Side-chain changes in a nanobody against a Sphingomonas DUF6916 protein

The target, a DUF6916 domain-containing protein from an unclassified Sphingomonas: MIDTLTADSFEPHLNTPFAINVEGQEEVLTLVEIERYKASGDNRAPFALTFHGSLTDAMYESQMLPLDHGDMGRLDIFVSPFGRNADGTYRYHAVFN

The starting nanobody (VHH): EVQLQASGGGLVQAGGSLRLSCAASGSNFHPFAFAWYRQSPGKERELVAKSFARRITYADSVKGRFTISNDAAKNTVDLQMNSLKPEDTAVYYCNAEVLVVSGDSRKQEDVWGQGTQVTVSS

Backbone model:
Amino acid sequence: MIDTLTADSFEPHLNTPFAINVEGQEEVLTLVEIERYKASGDNRAPFALTFHGSLTDAMYESQMLPLDHGDMGRLDIFVSPFGRNADGTYRYHAVFN
Amino acid sequence: EVQLQASGGGLVQAGGSLRLSCAASGSNFHPFAFAWYRQSPGKERELVAKSFARRITYADSVKGRFTISNDAAKNTVDLQMNSLKPEDTAVYYCNAEVLVVSGDSRKQEDVWGQGTQVTVSS
Repeated sequence: MIDTLTADSFEPHLNTPFAINVEGQEEVLTLVEIERYKASGDNRAPFALTFHGSLTDAMYESQMLPLDHGDMGRLDIFVSPFGRNADGTYRYHAVFN
Repeated sequence: EVQLQASGGGLVQAGGSLRLSCAASGSNFHPFAFAWYRQSPGKERELVAKSFARRITYADSVKGRFTISNDAAKNTVDLQMNSLKPEDTAVYYCNAEVLVVSGDSRKQEDVWGQGTQVTVSS
């Protein structure tokens, strides 16, 4: 499933919530940016997603997160933190090669 | 600016059924959680059912009788109430947690609908 996703798969879902589907956790990651890279040979064009979290007092370390999206359904996405926003929420990258 | 509109309440005999519905409306918003609460006279508001990231939680008193369901395409949440009892008599409130987008602003909001009366006669 994740091997068939492209940057175009996510483009309609910019600025929409991807909720973390872990019991006891109600963090929501908002997709705020898609960065597209040039494909090498016949491989899928690489891309990266930037998410903004909603919590200011907790950060998720690099890990596979089960995300739930209203249109895309359940997605398991590996995310890594890479910064903090002015409002105290965290930024996360997910890279697809 | 996001509003919830609840409907479907009324009077029903014990053992009967009702279906409550709640529709979210507004500009540039995306719901990610829905819930139903109820409040009986002289009691505190209590959670009846909640849907968050497809995890569903029910109050023990309604398990097996009530079913929450949501339609993301329509931004609606329903509560199917079967085998109703007089103790289910209450004002029922819908609640949604939503992401609201305006320009560069992305804010989570907790929105409440107006209550709808459910009365179960013996």

The site is a set of target strands and their adjoining loops. Numbering runs sequentially along each chain, with no antibody scheme. In the starting design, the binder's CDR1 rests His30 on target Thr16 and Pro17, and Phe32 on Pro17 and Val28. From CDR2, Phe52 and Ala53 meet the target around Ala19, Arg55 reaches the loop from Asn21 to Gln25, and Lys50 and Arg54 form salt bridges with target Glu26 and Asp68, respectively. CDR3 places Leu99, Val101 and Arg106 over a target patch of Asn15, Thr16, Pro17, Thr30 and Val32, while Gln108 hydrogen bonds to target Ser54.

All structures and binding effects here are model predictions, and experiments might show something different. Each candidate is made from and compared with the reference, meaning the best design up to that point.

1. F32R, in CDR1, makes predicted binding much weaker. The reference's phenylalanine lies against target Pro17 and Val28, two nonpolar side chains, whereas the arginine candidate cannot be placed reliably on the target. A likely reason is that this patch offers a charged group nothing in return for the water it would have to shed.

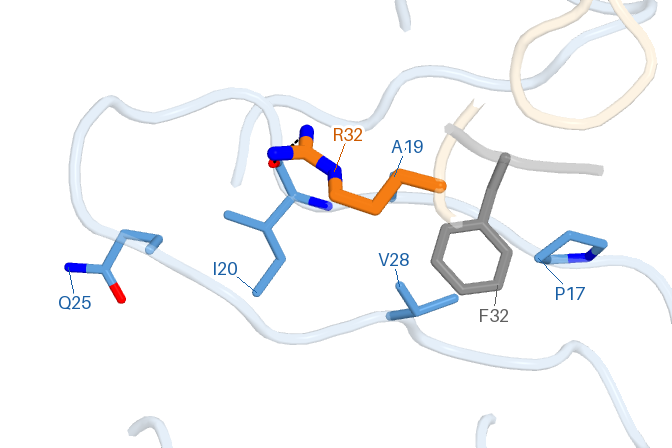
F32R near target Pro17 and Val28, with the old side chain in gray, the new one in orange and target residues in blue. In every panel, a dashed line is a polar contact in that particular model; some don't hold up in repeat predictions, and the text doesn't count them.

2. With F52M, in CDR2, computed binding goes down sharply. Binder Phe52 spans target Ala19, Glu26 and Val28, and with methionine there is no trustworthy arrangement to inspect. Methionine is still hydrophobic, so the result suggests that the flat, rigid shape of the ring matters too.

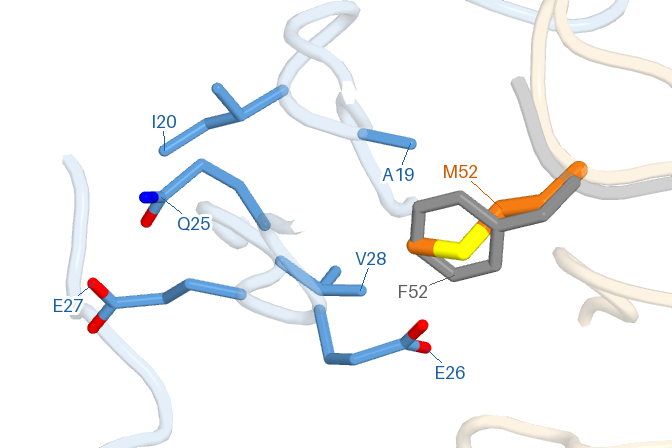
F52M, shown with target Ala19, Glu26 and Val28.

3. Predicted binding is weaker for R106Q, in CDR3. The arginine hydrogen bonds to target Asn15 and leans on Val32. Glutamine can also donate a hydrogen bond, but it is shorter and may be unable to do both jobs at once. That remains a guess, because the candidate's position on the target is uncertain.

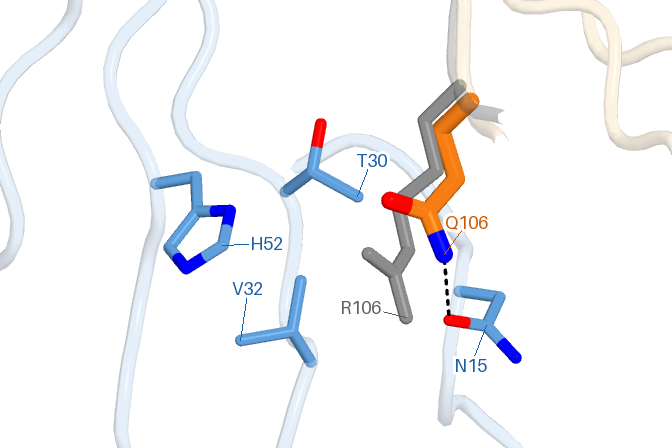
R106Q beside target Asn15, Thr30 and Val32.

4. A53L enlarges a CDR2 side chain, and computed binding goes down. Alanine contacts target Ala19 and Asn21; leucine keeps Ala19 but trades Asn21 for Asp68. Elsewhere, binder Arg55 stops packing against Asn21, and binder Gln108 loses its hydrogen bond to Ser54. The extra bulk probably nudges the binder away from contacts it already has.

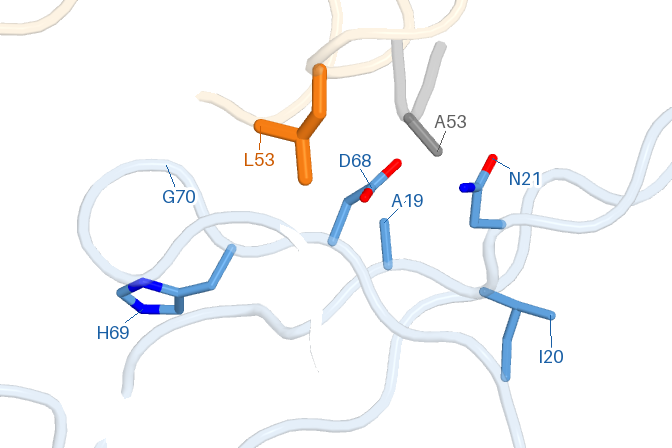
A53L among target Ala19, Asn21 and Asp68.

5. F52W gives weaker predicted binding. Tryptophan keeps an aromatic face for the target surface at Ala19, Glu26 and Val28, yet no dependable complex emerges. The drop is smaller than with methionine, which would fit a spot that favors a ring but suits a single ring better than a fused pair.

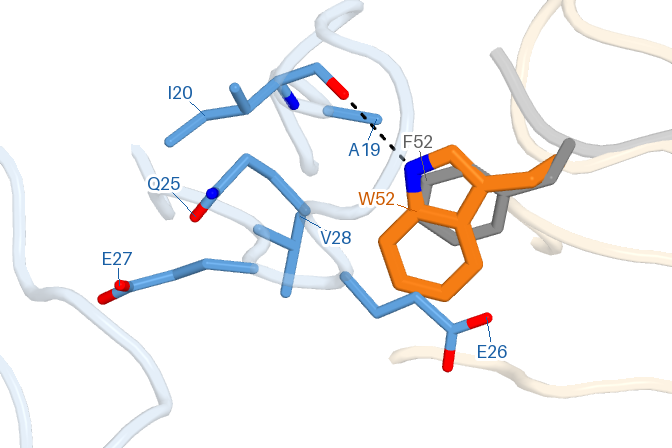
F52W with target Ala19 and the stretch from Gln25 to Val28.

6. A53G removes a methyl group, and computed binding goes up. Where alanine presses on target Ala19 and Asn21, glycine only grazes Ala19 and Asp68. Neighboring binder Phe52 gains a contact with target Glu27, although binder Arg54 loses its salt bridge to Asp68 and binder Gln108 its hydrogen bond to Ser54. These contacts alone do not explain the gain; glycine's small size or backbone freedom may let CDR2 settle more comfortably. This candidate becomes the reference.

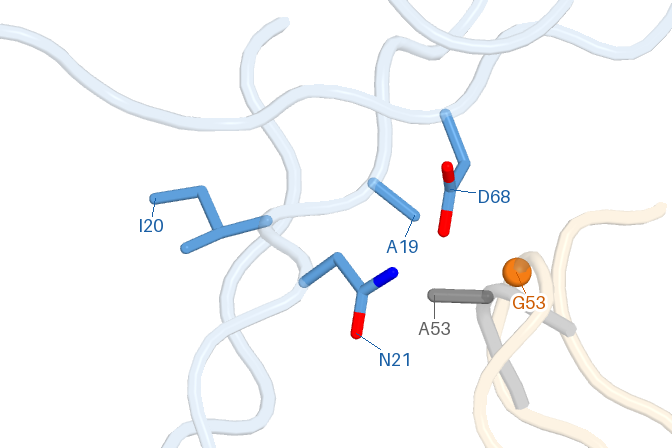
A53G next to target Ala19, Asn21 and Asp68.

7. For R54N, one position along CDR2, predicted binding is far weaker. Even without the salt bridge, the reference's Arg54 lies against target Asp68 and makes a backbone hydrogen bond to it. Asparagine could in principle keep a backbone bond, but this candidate has no well-defined binding mode. Arginine's length, or its positive charge near an acidic residue, seems to count.

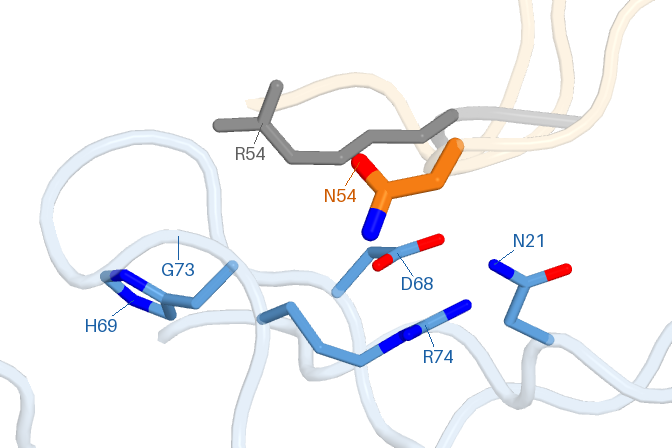
R54N laid onto the reference's pose, near target Asp68, His69 and Arg74.

8. Computed binding goes down with R106S. The binder's arginine touches target Asn15 and Val32 and hydrogen bonds to the former, while serine makes only a glancing contact with Thr30. Together with the glutamine result, this suggests that being polar is insufficient here and that the side chain needs reach.

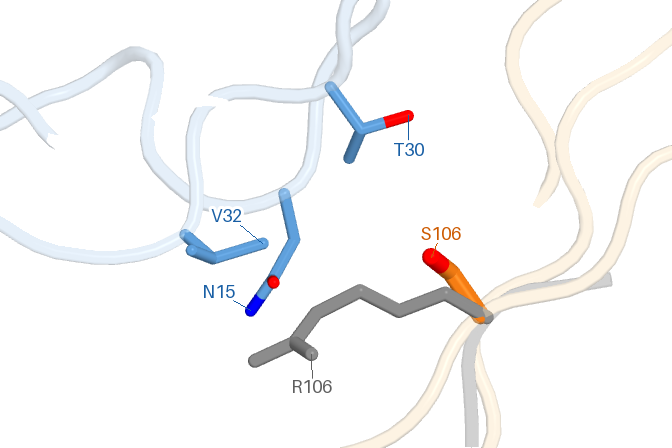
R106S, shown with target Asn15, Thr30 and Val32.

9. G53H leaves predicted binding much weaker. Glycine sits just within reach of target Ala19 and Asp68, and with histidine the binder finds no convincing placement. As with leucine, crowding is a plausible cause, and the loss of glycine's flexibility may add to it.

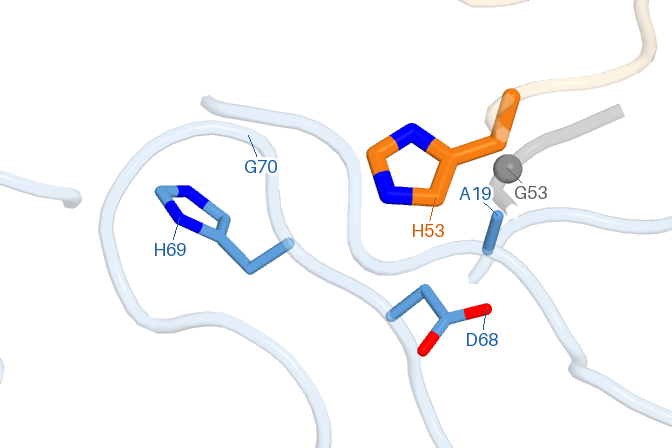
G53H beside target Ala19, Asp68 and His69.

10. With R55K, in CDR2, predicted binding is about the same. Arginine hydrogen bonds to target Asn21 and to the backbone of Val22 and Gln25, and rests against Glu23. Lysine simply lies against Asn21, while binder Phe52 exchanges its Glu27 contact for one with Ile20. The hydrogen bonds apparently matter less than they appear to, and a long, positive side chain may be enough beside this acidic loop. The reference keeps Arg55.

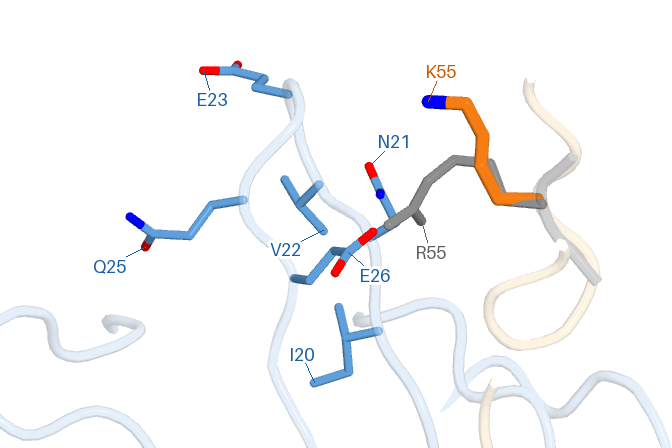
R55K along target Asn21, Val22, Glu23 and Gln25.

11. F32Y adds a hydroxyl to the CDR1 ring, and computed binding is essentially unchanged. Tyrosine covers target Pro17 and Val28 just as phenylalanine does. Binder Phe52 loses touch with Val28 and binder Arg55 drops its bond to the Gln25 backbone, at no evident net cost. The shared six-membered ring probably does the work, and Phe32 stays.

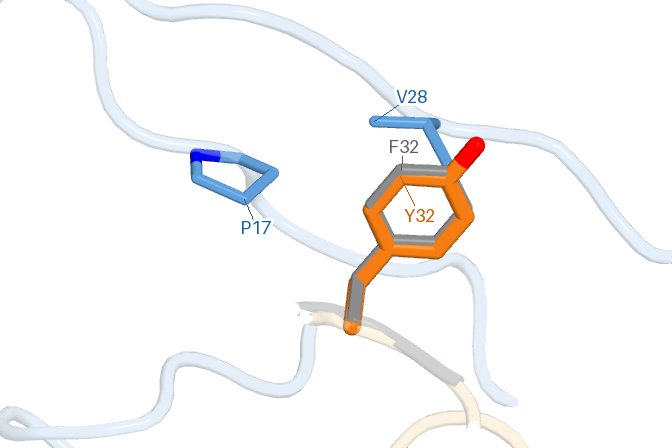
F32Y with target Pro17 and Val28.

12. Predicted binding is far weaker with G53N. In place of glycine's light touch on target Ala19 and Asp68, there is no complex certain enough to read contacts from. Nonpolar, aromatic and small polar replacements have now all lost ground here, which points toward size or backbone geometry as the constraint.

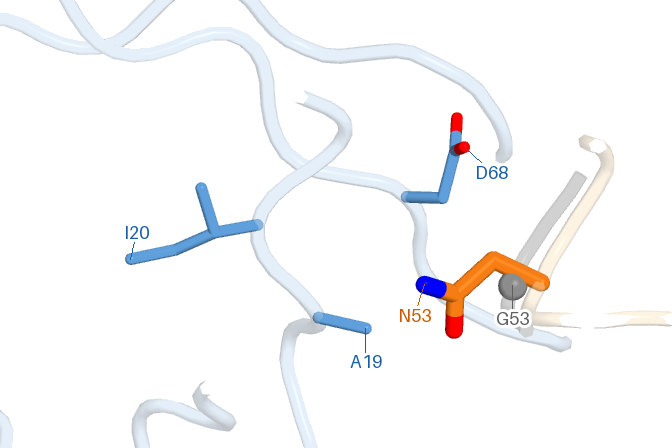
G53N near target Ala19, Ile20 and Asp68.

13. F52I sends computed binding steeply down. In the reference, binder Phe52 stretches across target Ala19, Glu26, Glu27 and Val28, but the isoleucine candidate does not dock in any reliable way. Isoleucine is shorter and branches next to the backbone, so it presumably cannot cover the same broad surface.

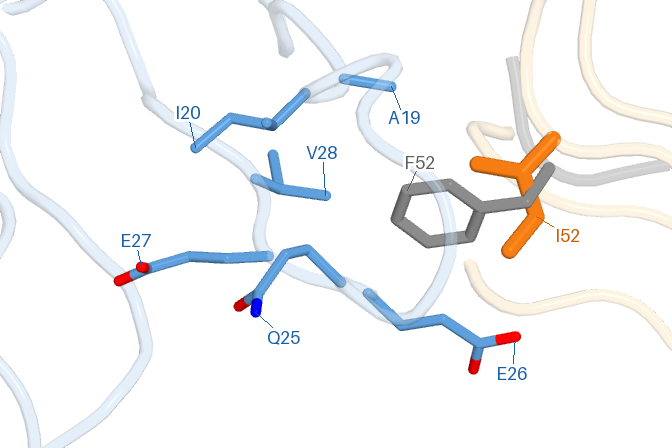
F52I laid onto the reference's pose, with target Ala19, Glu26, Glu27 and Val28.

14. P31L, in CDR1, makes predicted binding much weaker. Proline only brushes target Pro17, leucine has no consistent target contact, and binder Phe52 comes off Val28. So little lost contact hardly accounts for so large a drop. Proline restricts the backbone, and it may be holding its binder neighbors His30 and Phe32 in position.

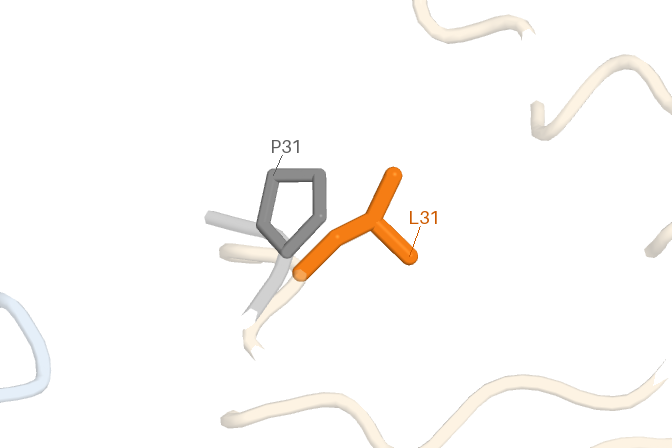
P31L, with no target residue close enough to be drawn.

15. Computed binding goes down a long way for F32D. The ring that covers target Pro17 and Val28 gives way to a short carboxylate, and the binder's placement becomes unreliable. Both a positive and a negative side chain fare badly here, consistent with a patch that needs a nonpolar partner.

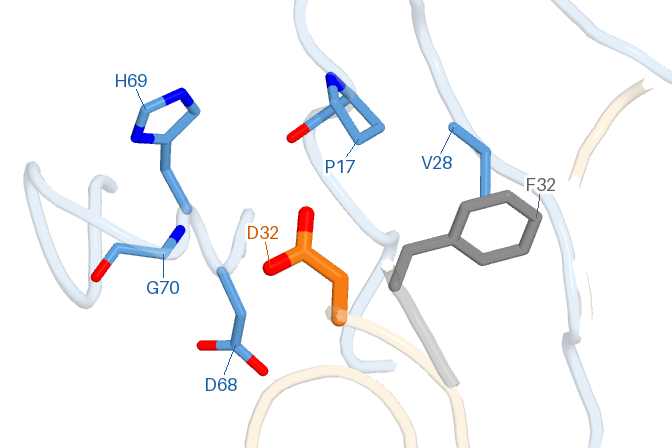
F32D laid onto the reference's pose, near target Pro17, Val28 and Asp68.

16. With F52L, predicted binding is much weaker. Phenylalanine's contacts with target Ala19 and Glu26 through Val28 cannot be compared with leucine's, since the new complex is poorly defined. Leucine often passes as a conservative replacement, but like methionine and isoleucine it lacks the flat face that this surface seems to favor.

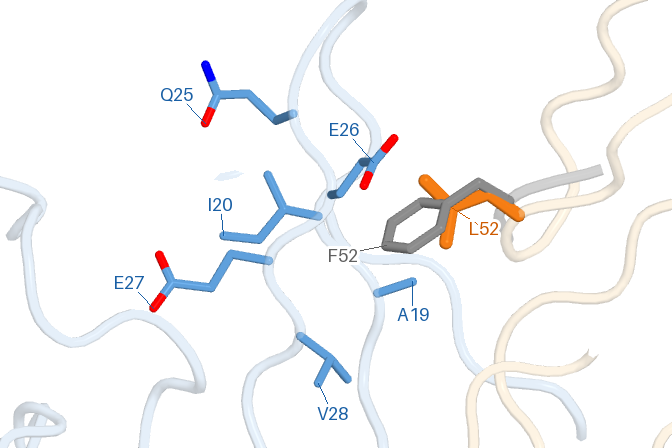
F52L among target Ala19, Glu26, Glu27 and Val28.

17. Q108R, in CDR3, makes predicted binding stronger. The reference's glutamine only skims target Val28 and Ser54. Arginine packs against both, and hydrogen bonds to Ser54 and to the backbone of Glu26. Meanwhile binder Arg55 gains contact with Val22 but loses its bond to Asn21, and binder Phe52 leaves Val28. The likely benefit is a longer side chain with enough donors to bridge two target loops; its charge may also suit the acidic surroundings, though it forms no salt bridge. This candidate becomes the reference.

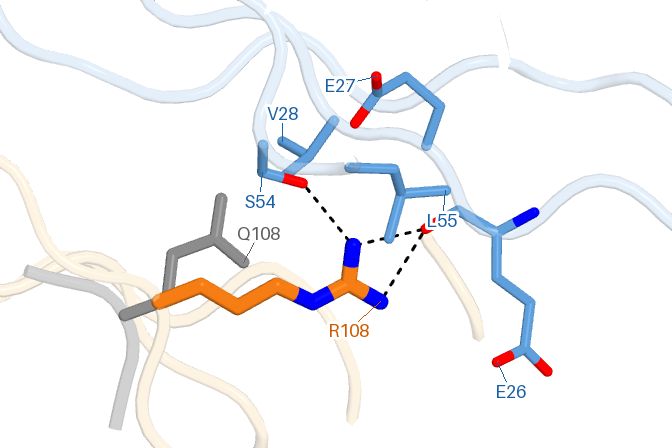
Q108R beside target Glu26, Val28 and Ser54.

18. F32W takes computed binding sharply down. Tryptophan still sits on target Pro17 and Val28, so the visible differences lie in CDR2. Binder Phe52 shifts from Glu27 back to Val28, and binder Arg55 loses its hydrogen bonds to the backbone of Ile20 and Val22. Since lysine at 55 gives up hydrogen bonds with little effect, those losses are unlikely to be the whole cause. The larger ring may alter how the binder as a whole is seated. Phe32 is retained.

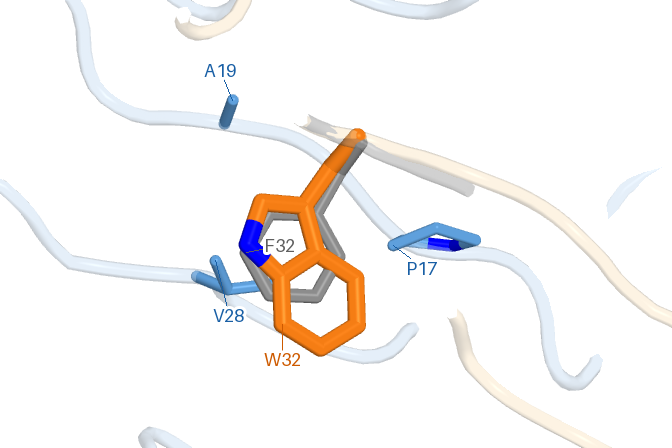
F32W with target Pro17, Ala19 and Val28.

The best design overall carries A53G+Q108R: EVQLQASGGGLVQAGGSLRLSCAASGSNFHPFAFAWYRQSPGKERELVAKSFGRRITYADSVKGRFTISNDAAKNTVDLQMNSLKPEDTAVYYCNAEVLVVSGDSRKREDVWGQGTQVTVSS

Its predicted binding is much stronger than that of the starting nanobody, and its interface is modelled with moderate confidence.

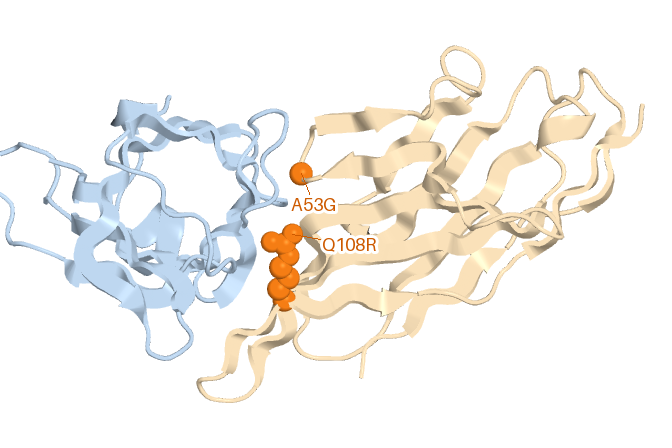
The whole final complex, with the target in pale blue, the binder in pale orange and the side chains that differ from the start as orange spheres.

For this target, the predictions favor two six-membered aromatic rings over the strand surface around Pro17, Ala19 and Val28. Binder position 32 takes phenylalanine or tyrosine, and position 52 prefers phenylalanine to every replacement tried. Next to these rings, they favor proline at 31 and glycine at 53, probably for loop shape and fit, since neither makes much contact.

Around that center, they favor long, positive side chains on the binder: arginine at 54 against target Asp68, at 106 reaching Asn15 and Val32, and at 108 linking Ser54 with the Glu26 backbone. Position 55 accepts arginine or lysine. Binder His30, Lys50, Leu99 and Val101 also contact the target, but their preferences are untested.

The changes to avoid, as far as the predictions go, are a charge at 32, tryptophan at either ring position, an aliphatic side chain at 52, added bulk at 53, leucine in place of Pro31, and shorter neutral side chains at 54 or 106.